Scientist: The target is the heat-inducible transcription repressor HrcA from Lactobacillaceae, possibly just one domain of it: MLTDRQSLILATIVKDYAKNGKAVGSKTLLQDLDLGVSSATIRNEMAVLEDRGLLQKSIHLLEECLRKADIAITLIG

The starting binder is a nanobody: EVQLVESGGGLVQPGGSLRLSCAASGFTISDYFMAWFRQAPGKEREGVSGIDIEIGVTYYADSVKGRFTISSDNAKNTVYLQMNSLRPEDTAVYYCARYDDYGYGGLRIIDDIYWGKGTLVTVSS

Structure prediction before any mutation:
């Protein structure tokens, strides 16, 4: 079960990856999110998400969704 | 003026061990996420291990877990990679890396990585 902070961090990383194609760092996350914590705290939460494989799985699922959407657009057009 | 100098590479038999060193200058390693990457001939550069010295967290690629150990000596401003039970698949140029904005998972390539020059590790029977 993810904490609210872990869920917000995960969602933000996934959204930024979808938008920019790059992994976001803890300093950037801290500036984008008003969490009232240090970048070190963000990195600890990221370590938990990484240990659970959630970051990798979420990015993979996003890439699959984008690839399938691109295929659908090509078939319609 | 930022420099990362890797050393300790060489030729080793399968099952053998090597210890790589990354001597850093121009910055303090405890302020950064430090990592080891490797690149085998004809392959993309891949993350091997990383260390967030400030929070005491280490990361390992699945392929090296239990065999490799990352560590640091802050007084010497040096990061180490102890490589045990080496396999031919571990043959690569190994690069020390410093992340400027700590990436998620610590082992993904991002634009703001400072790279060392690399040290060659060859595992051959």
């Amino acid at each position: 079960m993810l904490t609210d902070r872990q869920s917000l961090i995960l969602a933000t990383i996934v959204k930024d990856y979808a938008k920019n194609g790059k992994a976001v760092g803890s300093k950037t996350l801290l500036q984008d999110l008003d969490l009232g914590v240090s970048s070190a705290t963000i990195r600890n939460e990221m370590a938990v998400l990484e240990d659970r494989g959630l970051l990798q799985k979420s990015i993979h699922l996003l890439e699959e969704c984008l690839r399938k959407a691109d295929i659908a657009i090509t078939l319609i057009g | 003026e930022v420099q990362l100098v890797e050393s300790g590479g060489g030729l080793v038999q399968p099952g053998g061990s090597l210890r790589l060193s990354c001597a850093a200058s121009g910055f303090t390693i405890s302020d950064y996420f430090m990592a080891w990457f490797r690149q085998a001939p004809g392959k993309e550069r891949e993350g091997v291990s990383g260390i967030d010295i400030e929070i005491g967290v280490t990361y390992y690629a699945d392929s090296v877990k239990g065999r490799f150990t990352i560590s640091s000596d802050n007084a010497k401003n040096t990061v180490y990679l102890q490589m045990n039970s080496l396999r031919p698949e571990d043959t690569a140029v190994y690069y020390c890396a410093r992340y400027d904005d700590y990436g998620y998972g610590g082992l993904r390539i991002i634009d703001d990585i400072y790279w060392g020059k690399g040290t060659l590790v060859t595992v051959s029977s």

How does it sit on the target?

Colleague: The model gives it no position we can trust. All structures and binding outcomes here are predictions from modelling, not measurements. Residues are numbered sequentially along each chain, not by an antibody scheme, and each design is compared with the best so far, the parent.

Scientist: Does D101→Q, in the binder's CDR3, compromise recognition of the target?

Colleague: Yes, recognition is predicted to suffer. The mutation removes a negative charge and lengthens the side chain, but neither version docks convincingly, so there are no contacts to explain the difference. The starting design remains the parent.

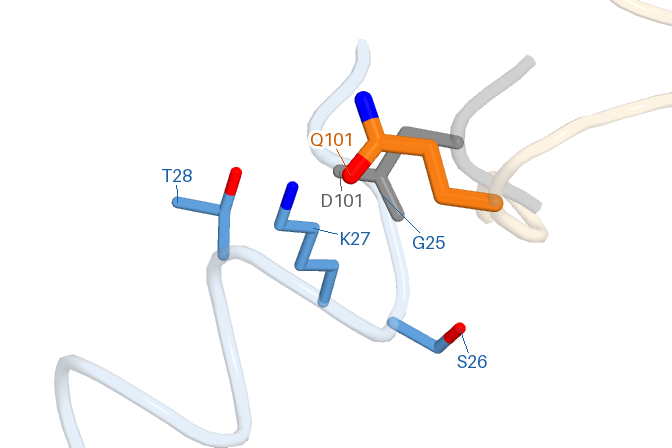
D101→Q near target G25, S26, K27 and T28, with the old side chain gray, the new one orange and target residues blue. Dashes in these pictures mark polar contacts in a single prediction; the discussion ignores those that don't recur across predictions.

Scientist: How would you classify Y104→W, also in CDR3: enhancing, neutral or detrimental?

Colleague: Enhancing, by a large predicted margin. With tyrosine there is no reliable pose, whereas the tryptophan settles against target I13, A23, M46, L55 and I59. These make a nonpolar patch, and the larger indole ring plausibly covers enough of it to anchor the loop. This design becomes the parent.

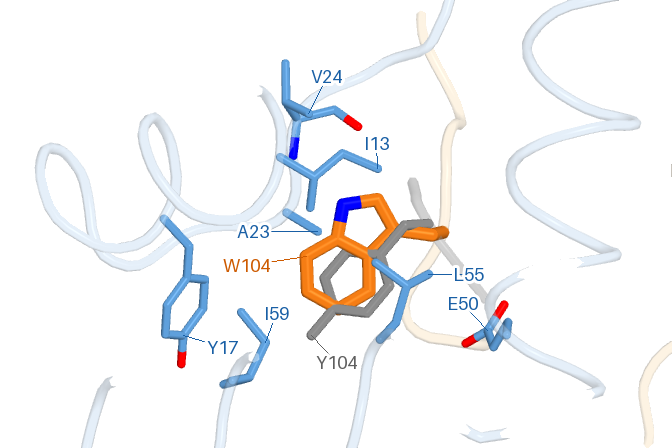
Y104→W with target I13, Y17, A23, V24, E50, L55 and I59.

Scientist: Assume we introduce V57→R in CDR2, with Y102→L and G105→P in CDR3. Is binding predicted to drop?

Colleague: Yes, it is predicted to drop steeply, and the pose becomes unreliable. In the parent, binder V57 makes no lasting contact, while Y102 hydrogen-bonds through its backbone to target S26, and G105 does so to target E50. Proline has no backbone NH to donate, which could matter, but this design cannot separate the three mutations. None is kept.

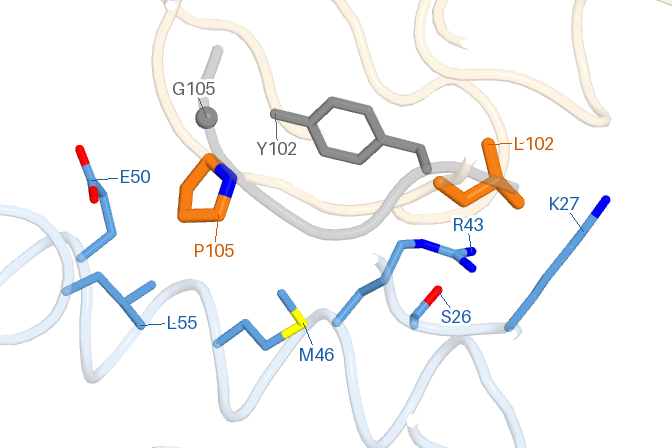
Y102→L and G105→P with target S26, K27, R43, M46, E50 and L55.

Scientist: Say we engineer D52→N and Y59→R into CDR2, and G106→E into CDR3. Gain, loss or no real change?

Colleague: A large predicted loss, with no dependable pose left. Binder D52 lies against target R43 and forms a salt bridge with it, which neutral asparagine cannot do. Binder Y59 and G106 only graze target E50, and a glutamate at 106 could bring like charges together. Either explanation is plausible, but neither is isolated. The parent stays.

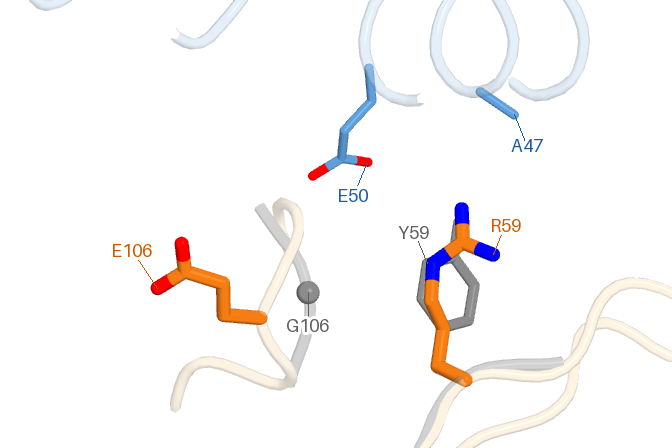
Y59→R and G106→E, laid onto the parent's pose, with target A47 and E50.

Scientist: What does Y102→L alone do to binding?

Colleague: Decline, and the predicted fall is large. The parent's backbone hydrogen bonds from Y102 to target S26 give way to an uncertain pose. Leucine has the same backbone atoms, so those bonds don't explain it directly, though the aromatic ring may help hold the loop in place. This mutation could account for the earlier triple's poor showing by itself. We keep tyrosine.

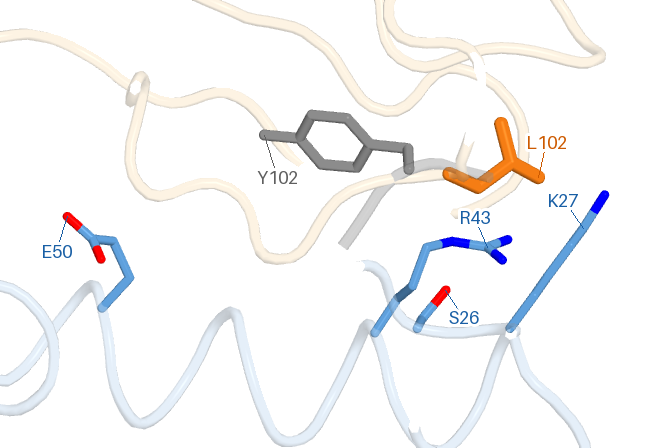
Y102→L with target S26, K27, R43 and E50.

Scientist: With W104 in place, does D101→Q compromise recognition?

Colleague: Yes, severely, in the prediction. Binder D101 rests on target G25 and K27, and hydrogen-bonds to the backbone of S26, K27 and T28 as well as to the T28 side chain. A short carboxylate suits such a run of backbone NH groups near the start of a helix. The glutamine design has no trustworthy pose, perhaps because the longer side chain doesn't fit this loop arrangement. Aspartate stays.

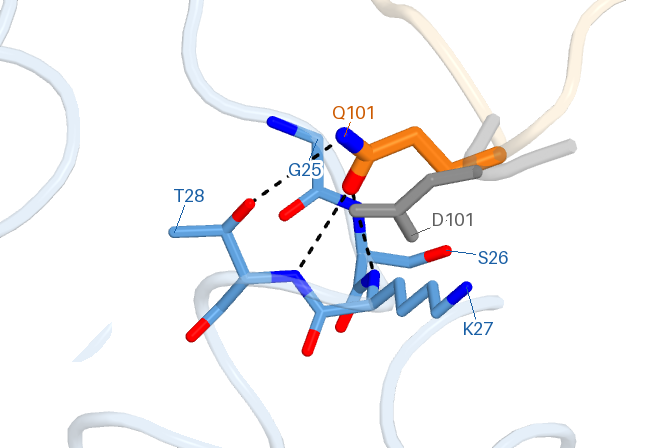
D101→Q with target G25, S26, K27 and T28.

Scientist: Is G105→P on its own enhancing, neutral or detrimental?

Colleague: Detrimental, as modelled. The glycine's backbone hydrogen bond to target E50 disappears, and proline leans on target A23 instead. Binder W104 also shifts, leaving target A23 and M46 for E50 and Q56. The new packing apparently doesn't repay the lost bond in this setting, so the parent is unchanged.

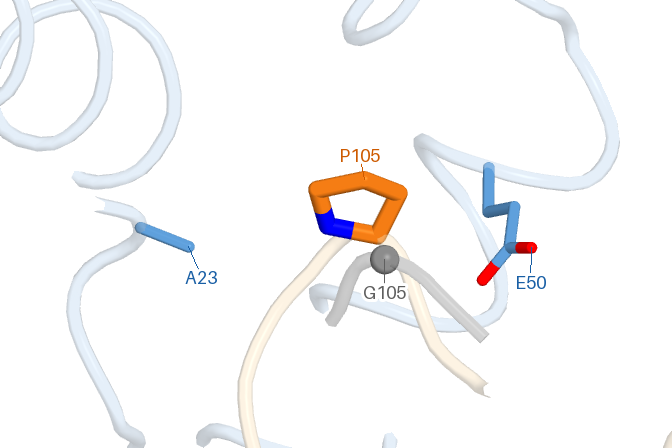
G105→P with target A23 and E50.

Scientist: Suppose CDR3 carries R108→E. Should binding drop?

Colleague: Yes, it is predicted to drop. The arginine only brushes target A23, and glutamate makes no consistent contact at all. So slight a contact explains little, although reversing the charge could affect an already acidic loop. Arginine is retained.

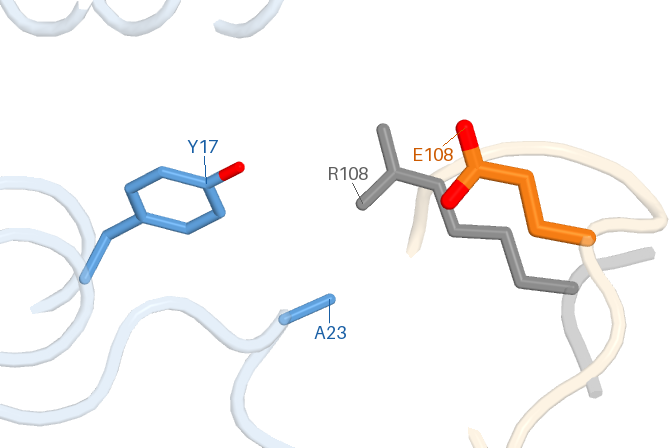
R108→E with target Y17 and A23.

Scientist: Say we combine V57→R, G105→P and G106→N. Gain, loss or no real change?

Colleague: A predicted gain. Where valine had no stable contact, binder R57 reaches across target A47 to form a salt bridge with target D51. Binder P105 gives up the glycine's bond to target E50 but nestles against Y17 and A23, and binder N106 hydrogen-bonds to E50, which G106 only skimmed. Binder W104 leaves target A23 and M46 and gains a backbone-to-backbone hydrogen bond with V24, while binder R108 gains a hydrogen bond to target Y17.

Since proline alone is unfavorable, its partners may be compensating, with asparagine taking over at E50 and arginine adding a charge pair. We cannot credit any one of them. All three go into the new parent.

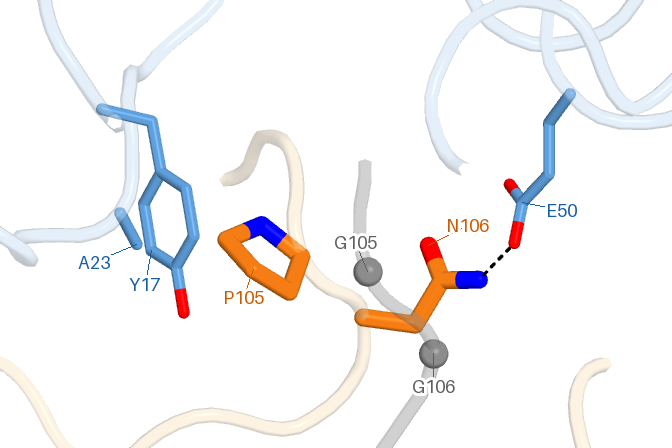
G105→P and G106→N with target Y17, A23 and E50.

Scientist: On that parent, what is the verdict on D101→Q?

Colleague: Decline, again a large one in the model. The aspartate still holds the target stretch from G25 to T28 through packing and hydrogen bonds, and with glutamine no credible pose emerges. This loop arrangement also seems to suit the shorter, charged side chain, so it stays.

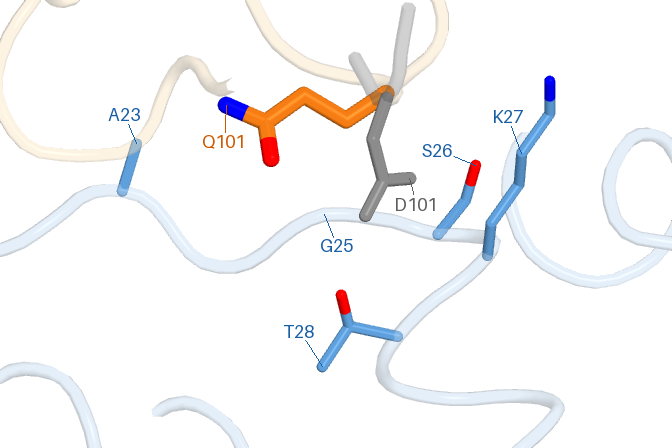
D101→Q, laid onto the parent's pose, with target A23, G25, S26, K27 and T28.

Scientist: Does Y102→L compromise recognition on this same parent?

Colleague: Yes, predicted recognition falls sharply. Binder Y102 still makes its backbone bonds to target S26, and the leucine design again fails to dock convincingly. The contacts gained elsewhere don't appear to make the ring dispensable. Tyrosine remains.

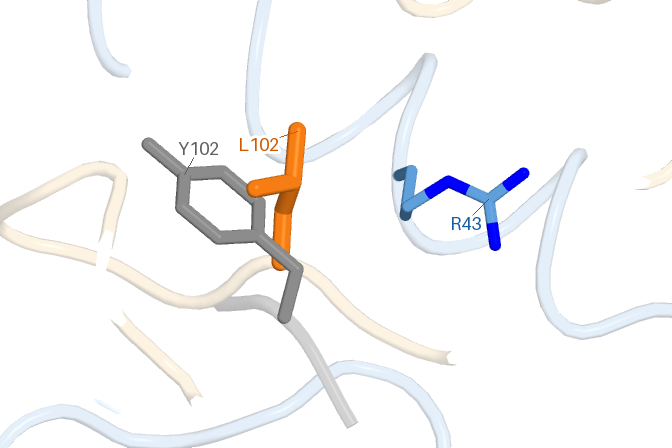
Y102→L with target R43.

Scientist: How do you classify G103→V, in CDR3?

Colleague: Enhancing, according to the prediction. Glycine only skims target V24, G25, S26 and M46, whereas valine sits snugly against A23, V24 and G25. It probably fills space that glycine leaves empty, and it may stiffen the loop too.

Its neighbors adjust. Binder D101 loses its hydrogen bonds to target T28 but gains packing and a further hydrogen bond at S26. Binder Y102 gives up one of its bonds to target S26 and comes to rest on R43. This design is the new parent.

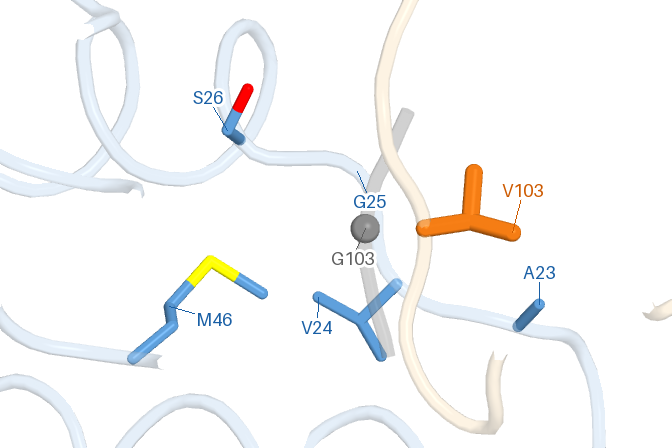
G103→V with target A23, V24, G25, S26 and M46.

Scientist: Assume Y102→L is introduced beside V103. Is binding expected to drop?

Colleague: Yes, it is expected to drop heavily, and the pose is no longer dependable. Here the tyrosine has a visible job beyond its backbone bond to target S26: it lies against R43, M46 and E50 and hydrogen-bonds to E50. Leucine is shorter and has neither a flat ring nor a hydroxyl, so it probably cannot span that surface. The parent stands.

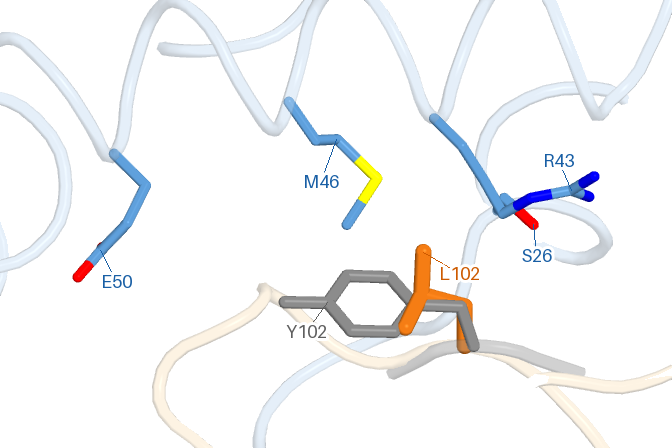
Y102→L with target S26, R43, M46 and E50.

Scientist: Say we put I55→F into the binder's CDR2. Gain, loss or no real change?

Colleague: A large predicted loss. The isoleucine fits against A40, R43 and N44 on the face of a target helix, and with phenylalanine the model finds no reliable placement. The ring is also nonpolar, so its bulk or shape is the likely problem. It is not kept.

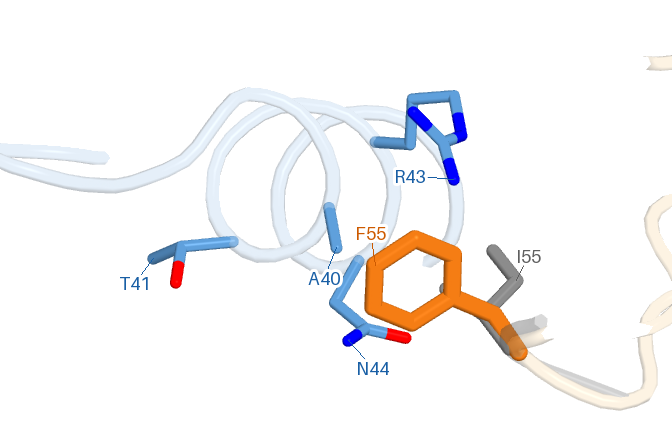
Binder I55→F, laid onto the parent's pose, with target A40, T41, R43 and N44.

Scientist: And I55→T at the same binder position?

Colleague: Decline, though a smaller predicted one than with phenylalanine. Threonine only just reaches target A40, R43 and N44, and binder Y102 loses its packing against target E50. Threonine is branched like isoleucine but smaller and more polar. Together, the two designs suggest that this spot suits a medium-sized aliphatic side chain, and isoleucine stays.

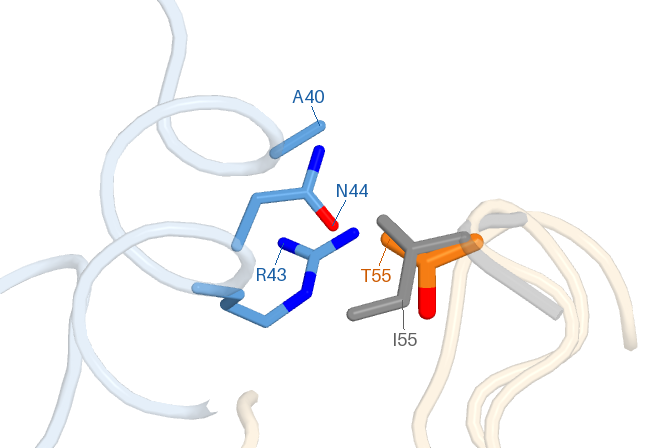
Binder I55→T with target A40, R43 and N44.

Scientist: Does P105→I in CDR3 compromise recognition?

Colleague: Yes, it is strongly compromised in the model. Proline contacts target Y17 and A23, but isoleucine keeps only A23. Binder V103 comes away from target V24 and G25, and binder W104 loses its backbone bond to V24. New contacts from binder R57 to target E50, D101 to T28 and W104 to A23 don't make up for this. In this parent, proline's constrained backbone may be what keeps its neighbors aligned, so it remains.

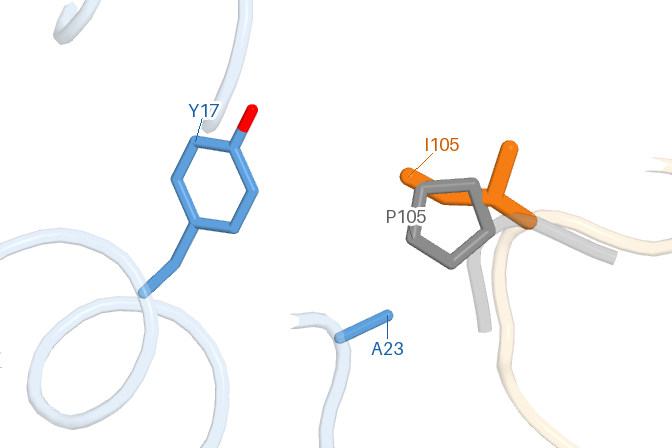
P105→I with target Y17 and A23.

Scientist: On the parent with V103, is D101→Q enhancing, neutral or detrimental?

Colleague: Enhancing, the model predicts. Here the aspartate contacts target G25, S26 and K27 but has no bonds to T28. Glutamine gives up the packing and side-chain bond at S26, keeps the bonds to the S26 and K27 backbone, and reaches both the backbone and side chain of T28. Binder Y102 also regains its lost bond to target S26.

The same mutation is unfavorable in every parent with G103, including one that differs only there. Valine probably repositions the loop so that a longer side chain fits. Glutamine is carried forward.

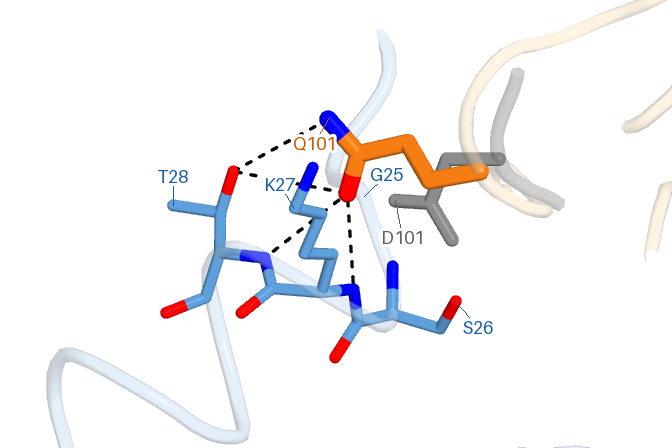
D101→Q with target G25, S26, K27 and T28.

Scientist: Which design is best overall?

Colleague: That last one, carrying V57→R, D101→Q, G103→V, Y104→W, G105→P and G106→N. It has a confidently modelled interface and is predicted to bind far better than the start: EVQLVESGGGLVQPGGSLRLSCAASGFTISDYFMAWFRQAPGKEREGVSGIDIEIGRTYYADSVKGRFTISSDNAKNTVYLQMNSLRPEDTAVYYCARYDQYVWPNLRIIDDIYWGKGTLVTVSS

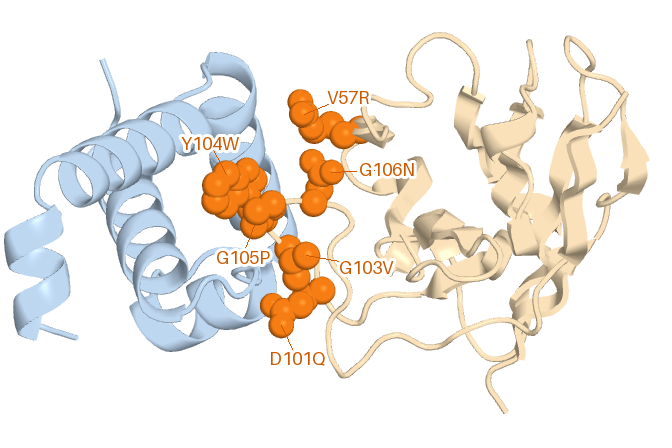
The final complex, with the target pale blue, the binder pale orange and side chains that differ from the start as orange spheres.

Scientist: So what does this target want from a binder?

Colleague: The predictions favor a CDR3 anchored by a large aromatic at 104, where tryptophan covers target I13, Y17, E50, L55, Q56 and I59 and pairs its backbone with V24. They favor tyrosine at binder 102, spanning target S26, R43, M46 and E50, and a compact nonpolar valine at 103 against target A23 to G25. Binder 101 needs to hydrogen-bond to the target's S26 to T28 stretch, with aspartate preferred beside G103 and glutamine beside V103. Binder P105 and R108 engage target Y17 and A23, although proline helps only as part of a combination with R57 and N106, and N106 is not among the final design's steady contacts.

In CDR2, the modelled interface has isoleucine at 55 against the target helix, acidic D52 and E54 paired with target R43, and R57 paired with target D51, though none of those charge pairs is tested alone. The predictions argue against leucine at binder 102, phenylalanine or threonine at 55, isoleucine at 105 and glutamate at 108. They also caution against judging a CDR3 mutation apart from its neighbors.